# Minibinder variants against pentatricopeptide repeat protein At1g62350

The target was the pentatricopeptide repeat-containing protein At1g62350 from Arabidopsis thaliana.

Target sequence: MSKEGLIAAKELKRLQTQSVRLDRFIGSHVSRLLKSDLVSVLAEFQRQNQVFLCMKLYEVVRREIWYRPDMFFYRDMLMMLARNKKVDETKKVWEDLKKEEVLFDQHTFGDLVRGFLDNELPLEAMRLYGEMRESPDRPLSLPFRVILKGLVPYPELREKVKDDFLELFPGMIVYDPPEDICEDSDEEARTDSDLE

Starting binder: MEKRNFNEEEEREYEAYVEYFRIKLRENYPWLKDAGLTHEEVIEYMEVHAINFAKMKDPVKEDAYREVLDEVKREFGQ

Co-folded model of the target and the binder:
Amino acid sequence: MSKEGLIAAKELKRLQTQSVRLDRFIGSHVSRLLKSDLVSVLAEFQRQNQVFLCMKLYEVVRREIWYRPDMFFYRDMLMMLARNKKVDETKKVWEDLKKEEVLFDQHTFGDLVRGFLDNELPLEAMRLYGEMRESPDRPLSLPFRVILKGLVPYPELREKVKDDFLELFPGMIVYDPPEDICEDSDEEARTDSDLE
Amino acid sequence: MEKRNFNEEEEREYEAYVEYFRIKLRENYPWLKDAGLTHEEVIEYMEVHAINFAKMKDPVKEDAYREVLDEVKREFGQ
Repeated sequence: MSKEGLIAAKELKRLQTQSVRLDRFIGSHVSRLLKSDLVSVLAEFQRQNQVFLCMKLYEVVRREIWYRPDMFFYRDMLMMLARNKKVDETKKVWEDLKKEEVLFDQHTFGDLVRGFLDNELPLEAMRLYGEMRESPDRPLSLPFRVILKGLVPYPELREKVKDDFLELFPGMIVYDPPEDICEDSDEEARTDSDLE
Repeated sequence: MEKRNFNEEEEREYEAYVEYFRIKLRENYPWLKDAGLTHEEVIEYMEVHAINFAKMKDPVKEDAYREVLDEVKREFGQ
């Protein structure tokens, strides 16, 4: 991160509780940062879980006429919001990327659905899974396997997605964790056909 | 090995994205392995993003992503 980006990041953190001064600083300094600095500052605040400042900078990045946010910009915002359980902000970001006609590839959907599951947001994760299924892109097996791992704590949802996966990819194997073996309390029974 | 001719702004952006992708891909690799993917399957999974940057005609992000992906292939491909 450049010196200008670092100064802006420190000032934004200092001003975050002073909304009038914060908005003035954003309008006068942040809006004039180099694209690389603005992206770096936003990424740093995402790592720090600075949700409020992230949402402020999110609007700046989206409004720059010469800057076109890609699917990673929106993916990183959504992953940060999931970590912080900010469901309403997730809905806003989703609506924004739909208006911008940003298309996620199937692997990015896999990342997002898994990320929301890992952060104990299964309802939002399954909404995103629905969007993935309605996407114009062809389904791919690797994103499903990533999602199925995230569904281990949610066996009813996992069975639904597993059914979808096996219909889409006949003959593929779902690699389940060995929980059935642990419940039998004996590893010698791992090859029993009651798995799956 | 092969380098595009980036201007000063593009070179700064390239270096920023290399640093960003170094963090991201190294975090994602074990996360994808945890889903039961092989090394080759993780690399296939990650390669799609490089293809998408090429389709978007974003050579700075494409080159940064491919450089870091090569690092990941070497580092985790033991």

All structures and outcomes below were predicted by computation, and none was measured in an experiment.

## Binder helices 1 and 2 around the target's Phe72

The first mutant, His49Lys, replaced a helix 2 histidine that rested against the target's Phe72. With this substitution, binding was expected to fall far below that of the starting design. No reliable binding mode emerged, possibly because lysine brought positive charge near the target's Arg75.

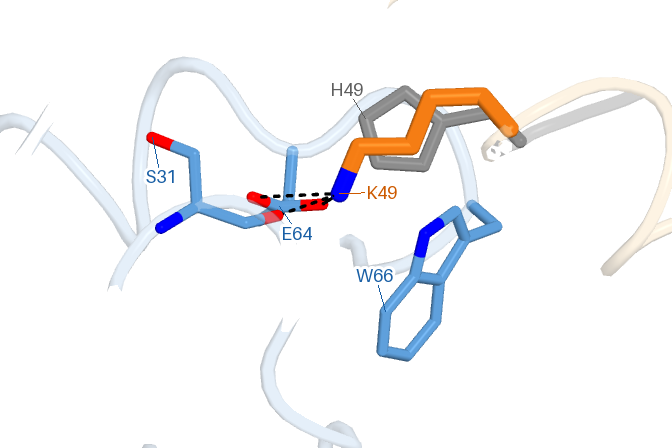
His49Lys, with the previous binder overlaid on the new pose, the old side chain gray, the new one orange, and target Ser31, Glu64 and Trp66 blue. Throughout, dashed lines are the polar contacts of just the one model drawn; the text counts only contacts that most of the models share.

Asn52Tyr changed a helix 2 residue that touched the target's Met71 and hydrogen-bonded to its Asp105. With tyrosine, predicted binding weakened. The new side chain lay against target Asp70 and Met71 and bonded to the latter's backbone, but left Asp105. Helix 1 also lost some packing, suggesting that the bulkier residue disturbed the fit.

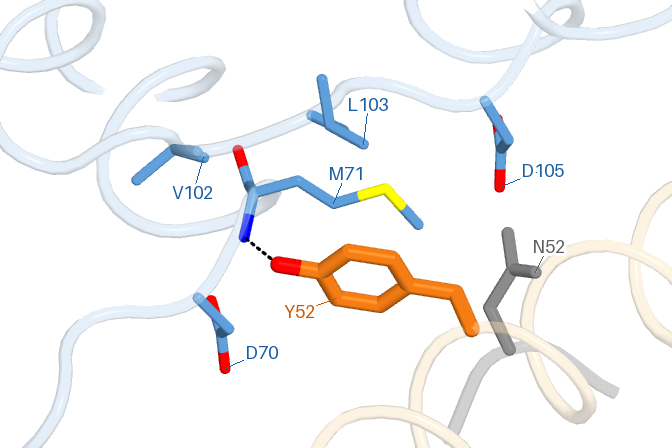
Asn52Tyr, with target Asp70, Met71 and Asp105.

Tyr20Lys/Asn28His/Asn52Thr combined that position with two in helix 1, where Tyr20 contacted the target's Ala43 and Asp76, and Asn28 grazed its Arg75. With these included, the binder was predicted to outbind the start, and it became the current lead. Lys20 kept the Ala43 contact and formed a salt bridge with Asp76, while His28 and Thr52 hydrogen-bonded to target Asp111 and Asp105, respectively. Better pairing with this acidic surface probably helped, though no substitution could be credited alone.

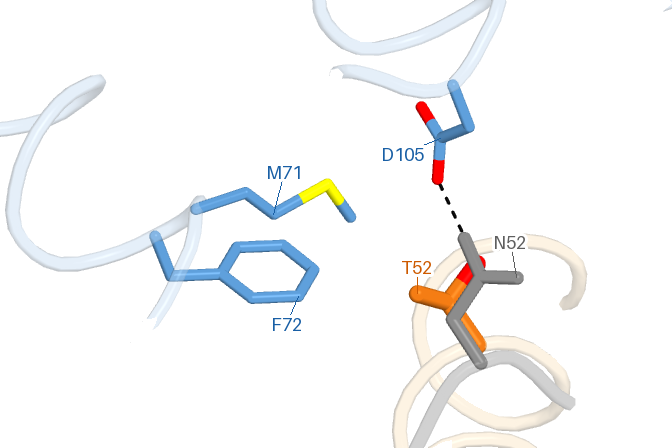
Asn52Thr, with target Met71, Phe72 and Asp105.

In Ala35Ser/Tyr45Trp/Ile51Gly, Ala35 had touched the target's Val146 and Lys149, while Ile51 had no lasting target contact. Tyr45 had nestled among target His107, Asp111, Leu142, Pro143 and Val146. The combination greatly weakened predicted affinity and left the binder's placement uncertain. Tryptophan may have overfilled the tyrosine's site, or glycine may have destabilized helix 2.

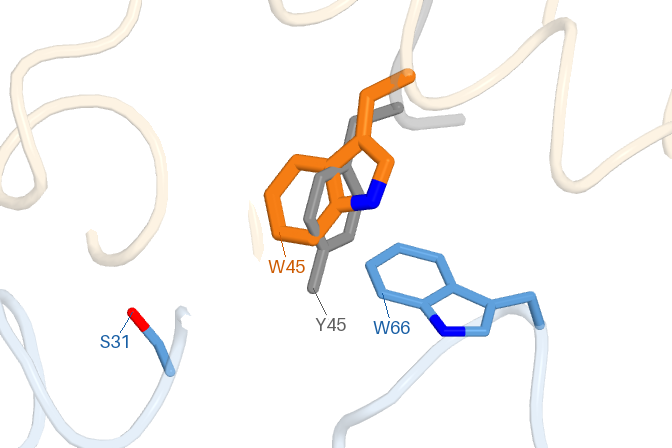
Tyr45Trp, with the previous binder overlaid on the new pose near target Ser31 and Trp66.

## The target's Asp111 and Asp70

His28Trp replaced the helix 1 histidine that hydrogen-bonded to the target's Asp111. Its modelled effect, judged against the current lead, was neutral, and it was not kept. Tryptophan leaned on Asp111 instead, so packing may have compensated for the lost bond.

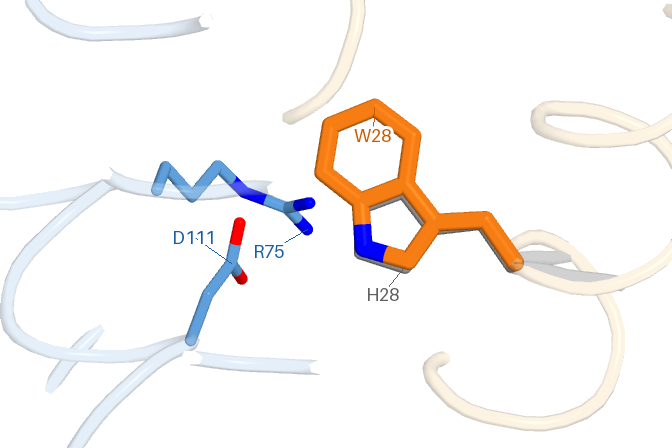
His28Trp, with target Arg75 and Asp111.

Lys61Gln altered a helix 3 lysine that formed a salt bridge with the target's Asp70. It was predicted to be slightly affinity-enhancing and joined the current lead. Glutamine hydrogen-bonded to the same aspartate, suggesting that a neutral partner sufficed, although the contacts did not explain the small gain.

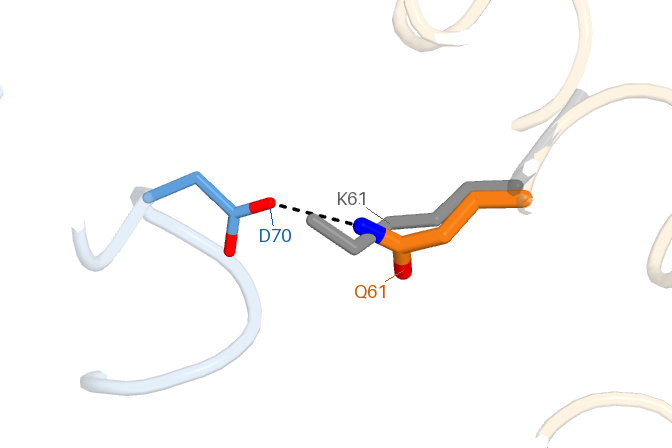
Lys61Gln, with target Asp70.

Tyr17Ile/Glu19Tyr/Tyr45His changed residues that met, respectively, the target's Val39, its Met1 backbone and its pocket beside Asp111. For this mutant, binding was expected to decrease relative to the current lead. Neither Ile17 nor Tyr19 held a steady contact. His45 hydrogen-bonded to target His107 and Asp111 but no longer reached Leu142, Pro143 or Val146. Lost hydrophobic packing on either helix was a plausible cause.

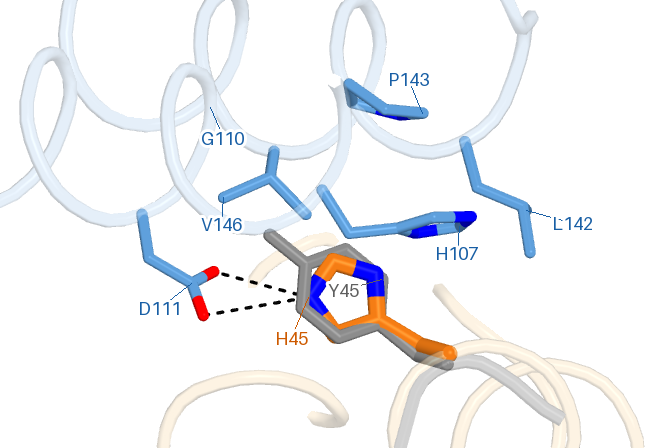
Tyr45His, with target His107, Asp111, Leu142, Pro143 and Val146.

## Along binder helix 1

Arg12Asn/Glu13Gln/Asp34Ser involved both ends of helix 1. Arg12 had touched the target's Leu34, Glu13 its Lys35 and Ser36, and Asp34 had formed salt bridges with its Arg114 and Lys149. With these substitutions, computed binding held steady, and the current lead stayed. Asn12 only brushed Ser36, but Gln13 preserved the glutamate's packing and Ser34 hydrogen-bonded to Arg114, which may have made the charges dispensable.

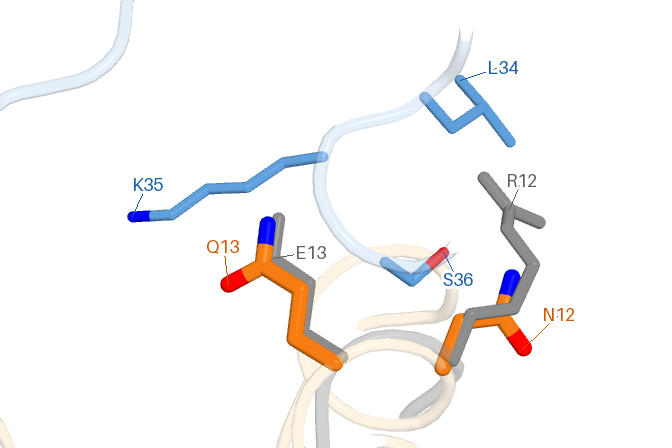
Arg12Asn and Glu13Gln, with target Leu34, Lys35 and Ser36.

Lys24Trp/His49Ser/Gln61Asn replaced the binder's partners for target Asp76, Phe72 and Asp70, respectively. Carrying all three, the binder was predicted to underperform the current lead by a wide margin. It shifted position, with Trp24 against target Phe72 and Arg75, Ser49 bonded to Asp105, and Asn61 still bonded to Asp70. Losing the Lys24 salt bridge may have contributed, but the effects could not be separated.

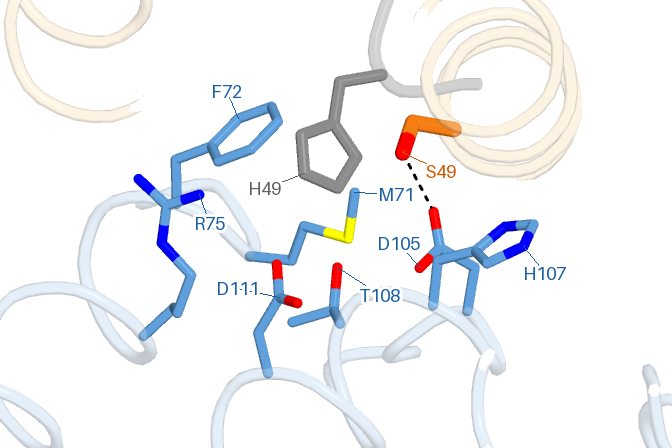
His49Ser, with target Phe72, Arg75, Asp105 and His107.

Ala35Trp enlarged the residue at the end of helix 1 that sat against the target's Val146 and Lys149. This sharply weakened predicted affinity. Tryptophan lay on target Arg114 and Val146, while the distant binder residues Arg12 and Glu13 lost their packing, as though the ring had tilted the helix.

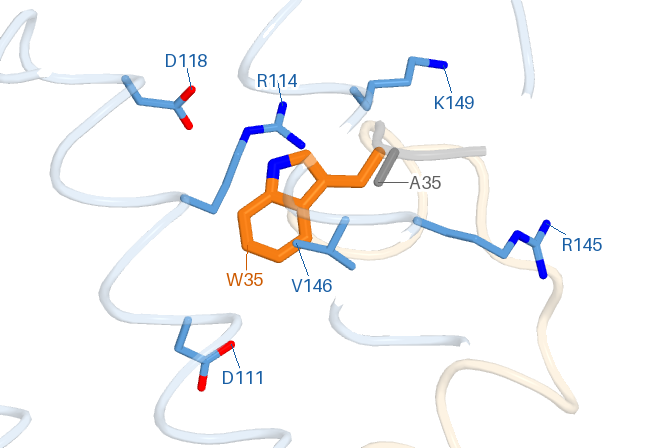
Ala35Trp, with target Arg114, Val146 and Lys149.

Ala35Ser, now on its own, added a hydroxyl beside the same target Val146 and Lys149. Its computed effect on binding was neutral, and alanine was retained. Serine kept both contacts and hydrogen-bonded to target Arg114, probably fitting because it was small. That pointed to Tyr45Trp, Ile51Gly or both as the source of the earlier triple mutant's loss.

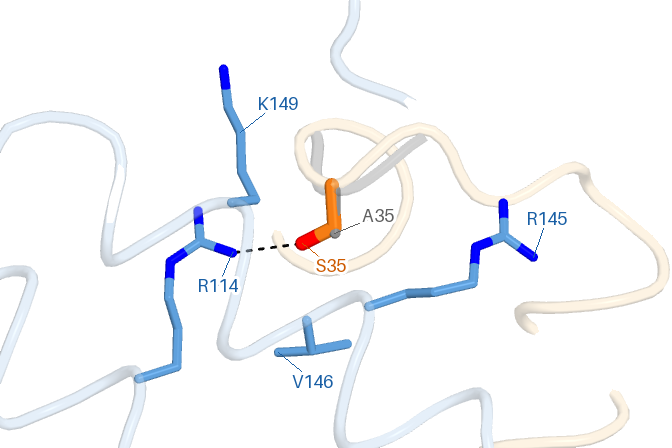
Ala35Ser, with target Arg114, Arg145, Val146 and Lys149.

## Binder helix 2 beside the target's Asp70 and Phe72

Met56Ala shortened a helix 2 side chain that lay against the target's Asp70. It was modelled as affinity-neutral and was not carried forward. Alanine made no persistent contact, implying that the methionine's peripheral packing contributed little.

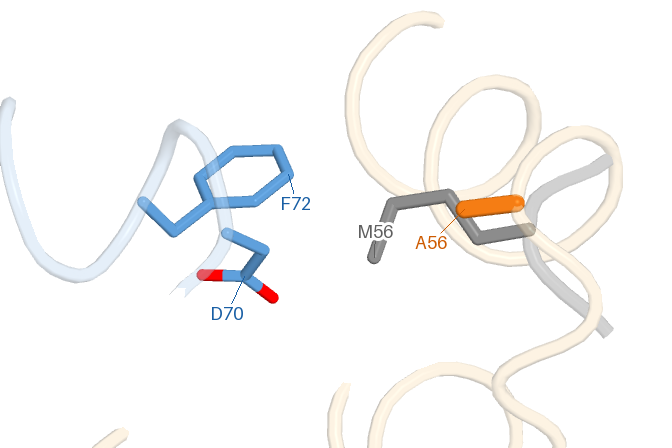
Met56Ala, with target Asp70 and Phe72.

His49Asp exchanged the histidine on the target's Phe72 for an acid. With this substitution, binding was expected to increase, and the mutant became the current lead. Aspartate kept the Phe72 contact and gained a salt bridge with target Arg75. That pairing apparently outweighed both the nearby negative charge of target Asp105 and the loss of binder Thr52's hydrogen bond to it. The same reasoning fitted the opposite result with lysine.

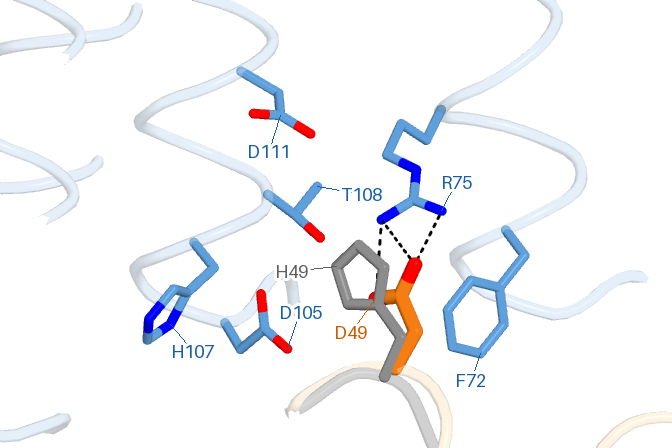
His49Asp, with target Phe72, Arg75 and Asp105.

## Packing and outlying positions across the binder's helices

Ile23Asp replaced a helix 1 isoleucine that lay along the target's Arg47. With aspartate, predicted binding weakened greatly. A salt bridge to Arg47 formed, but packing against target Leu34, Ser36 and Met79 disappeared. An exposed ion pair was probably poor compensation for nonpolar contact, and aspartate's low helix propensity may have added to the cost.

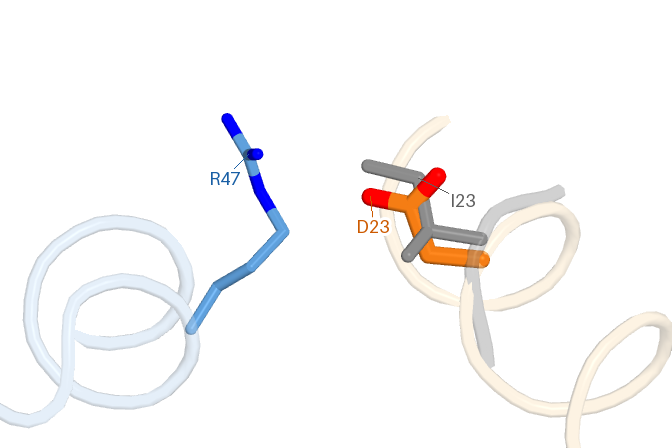
Ile23Asp, with target Arg47.

Trp31Lys changed a helix 1 residue that packed among the target's Met79, Asp111 and Arg114 and hydrogen-bonded to its Asp118. With lysine present, the binder was predicted to fall far short of the current lead and could not be placed reliably. Lysine presumably could not replace the broad indole surface and may have been repelled by Arg114.

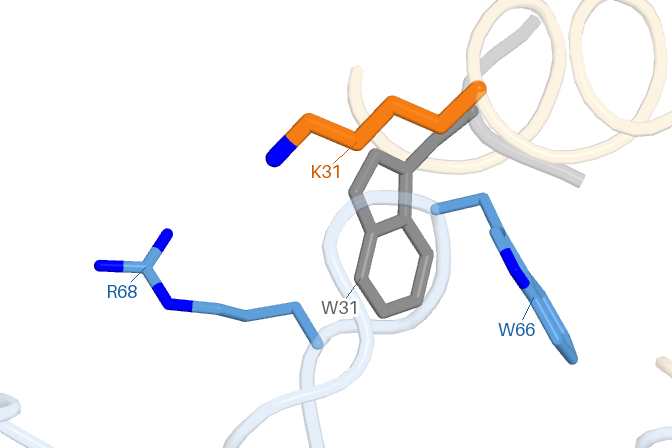
Trp31Lys, with the previous binder overlaid on the new pose near target Trp66 and Arg68.

Ile23Glu/Phe53Trp/Glu67Lys spanned all three helices. Ile23 had touched the target's Arg47 and Phe53 its Phe72, while Glu67 had no regular target partner. Together they severely weakened computed affinity, leaving no well-defined complex. An acid at position 23 was suspect after Ile23Asp, but crowding by Trp53 was also possible.

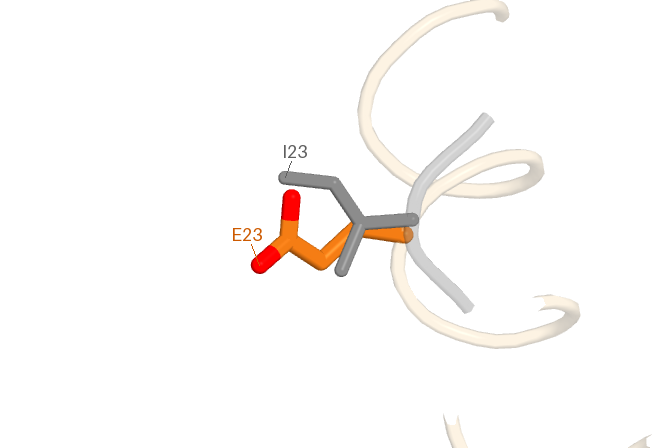
Ile23Glu, with the previous binder overlaid on the new pose and no target residue near enough to draw.

Glu67Leu changed only that helix 3 glutamate, which made no steady contact with the target. Its predicted effect against the current lead was neutral, and it was not adopted. Leucine also stayed out of the interface, which likely explained the indifference.

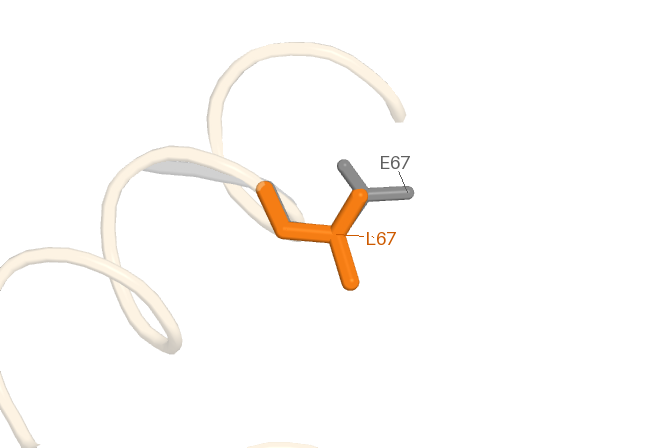
Glu67Leu, with no target residue near enough to draw.

Thr52Val swapped a hydroxyl for a methyl group on a helix 2 residue that by then rested on the target's Phe72. It was predicted to be strongly affinity-reducing, and no dependable binding mode remained. A small polar residue may have been needed near target Asp105, but Thr52 had already lost its bond there, so the contacts did not explain so large a drop.

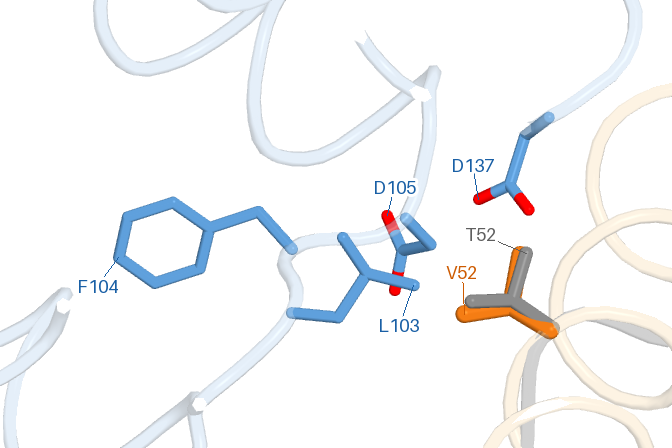
Thr52Val, with the previous binder overlaid on the new pose near target Leu103, Phe104, Asp105 and Asp137.

## The whole interface

The best design carried Tyr20Lys/Asn28His/His49Asp/Asn52Thr/Lys61Gln. It was predicted to bind far better than the start, with a confidently modelled interface.

Final binder: MEKRNFNEEEEREYEAYVEKFRIKLREHYPWLKDAGLTHEEVIEYMEVDAITFAKMKDPVQEDAYREVLDEVKREFGQ

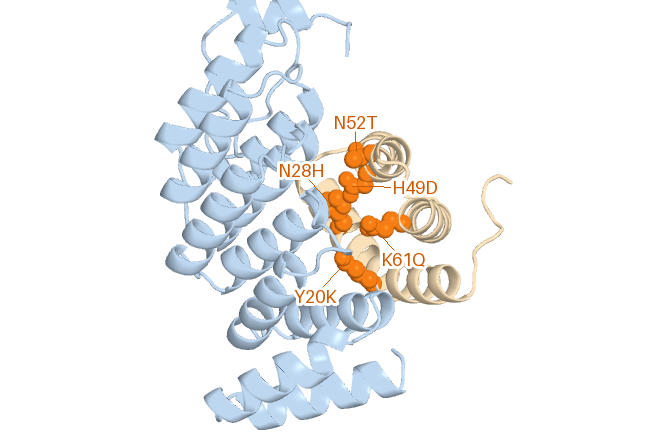
The final complex, with the target pale blue, the binder pale orange and the side chains that differ from the start as orange spheres.

The predictions favored a binder with two aromatic anchors: Trp31 against the target's Met79, Asp111 and Arg114, and Tyr45 between its His107 and the hydrophobic patch at Leu142, although Tyr45 was only changed in combinations. They also favored nonpolar Ile23 along target Arg47 and a small residue, alanine or serine, at binder position 35.

Among the polar contacts, they favored an acid at binder position 49 facing target Arg75, a small polar residue at 52 and, slightly, glutamine over lysine at 61. Binder Lys20 and Lys24 complemented target Asp76, though neither was tested alone. Binder positions 12, 13, 28, 34, 56 and 67 tolerated some change. The substitutions to avoid, on these predictions, were lysine at 31 or 49, aspartate at 23, bulky aromatics at 35 or 52, and valine at 52.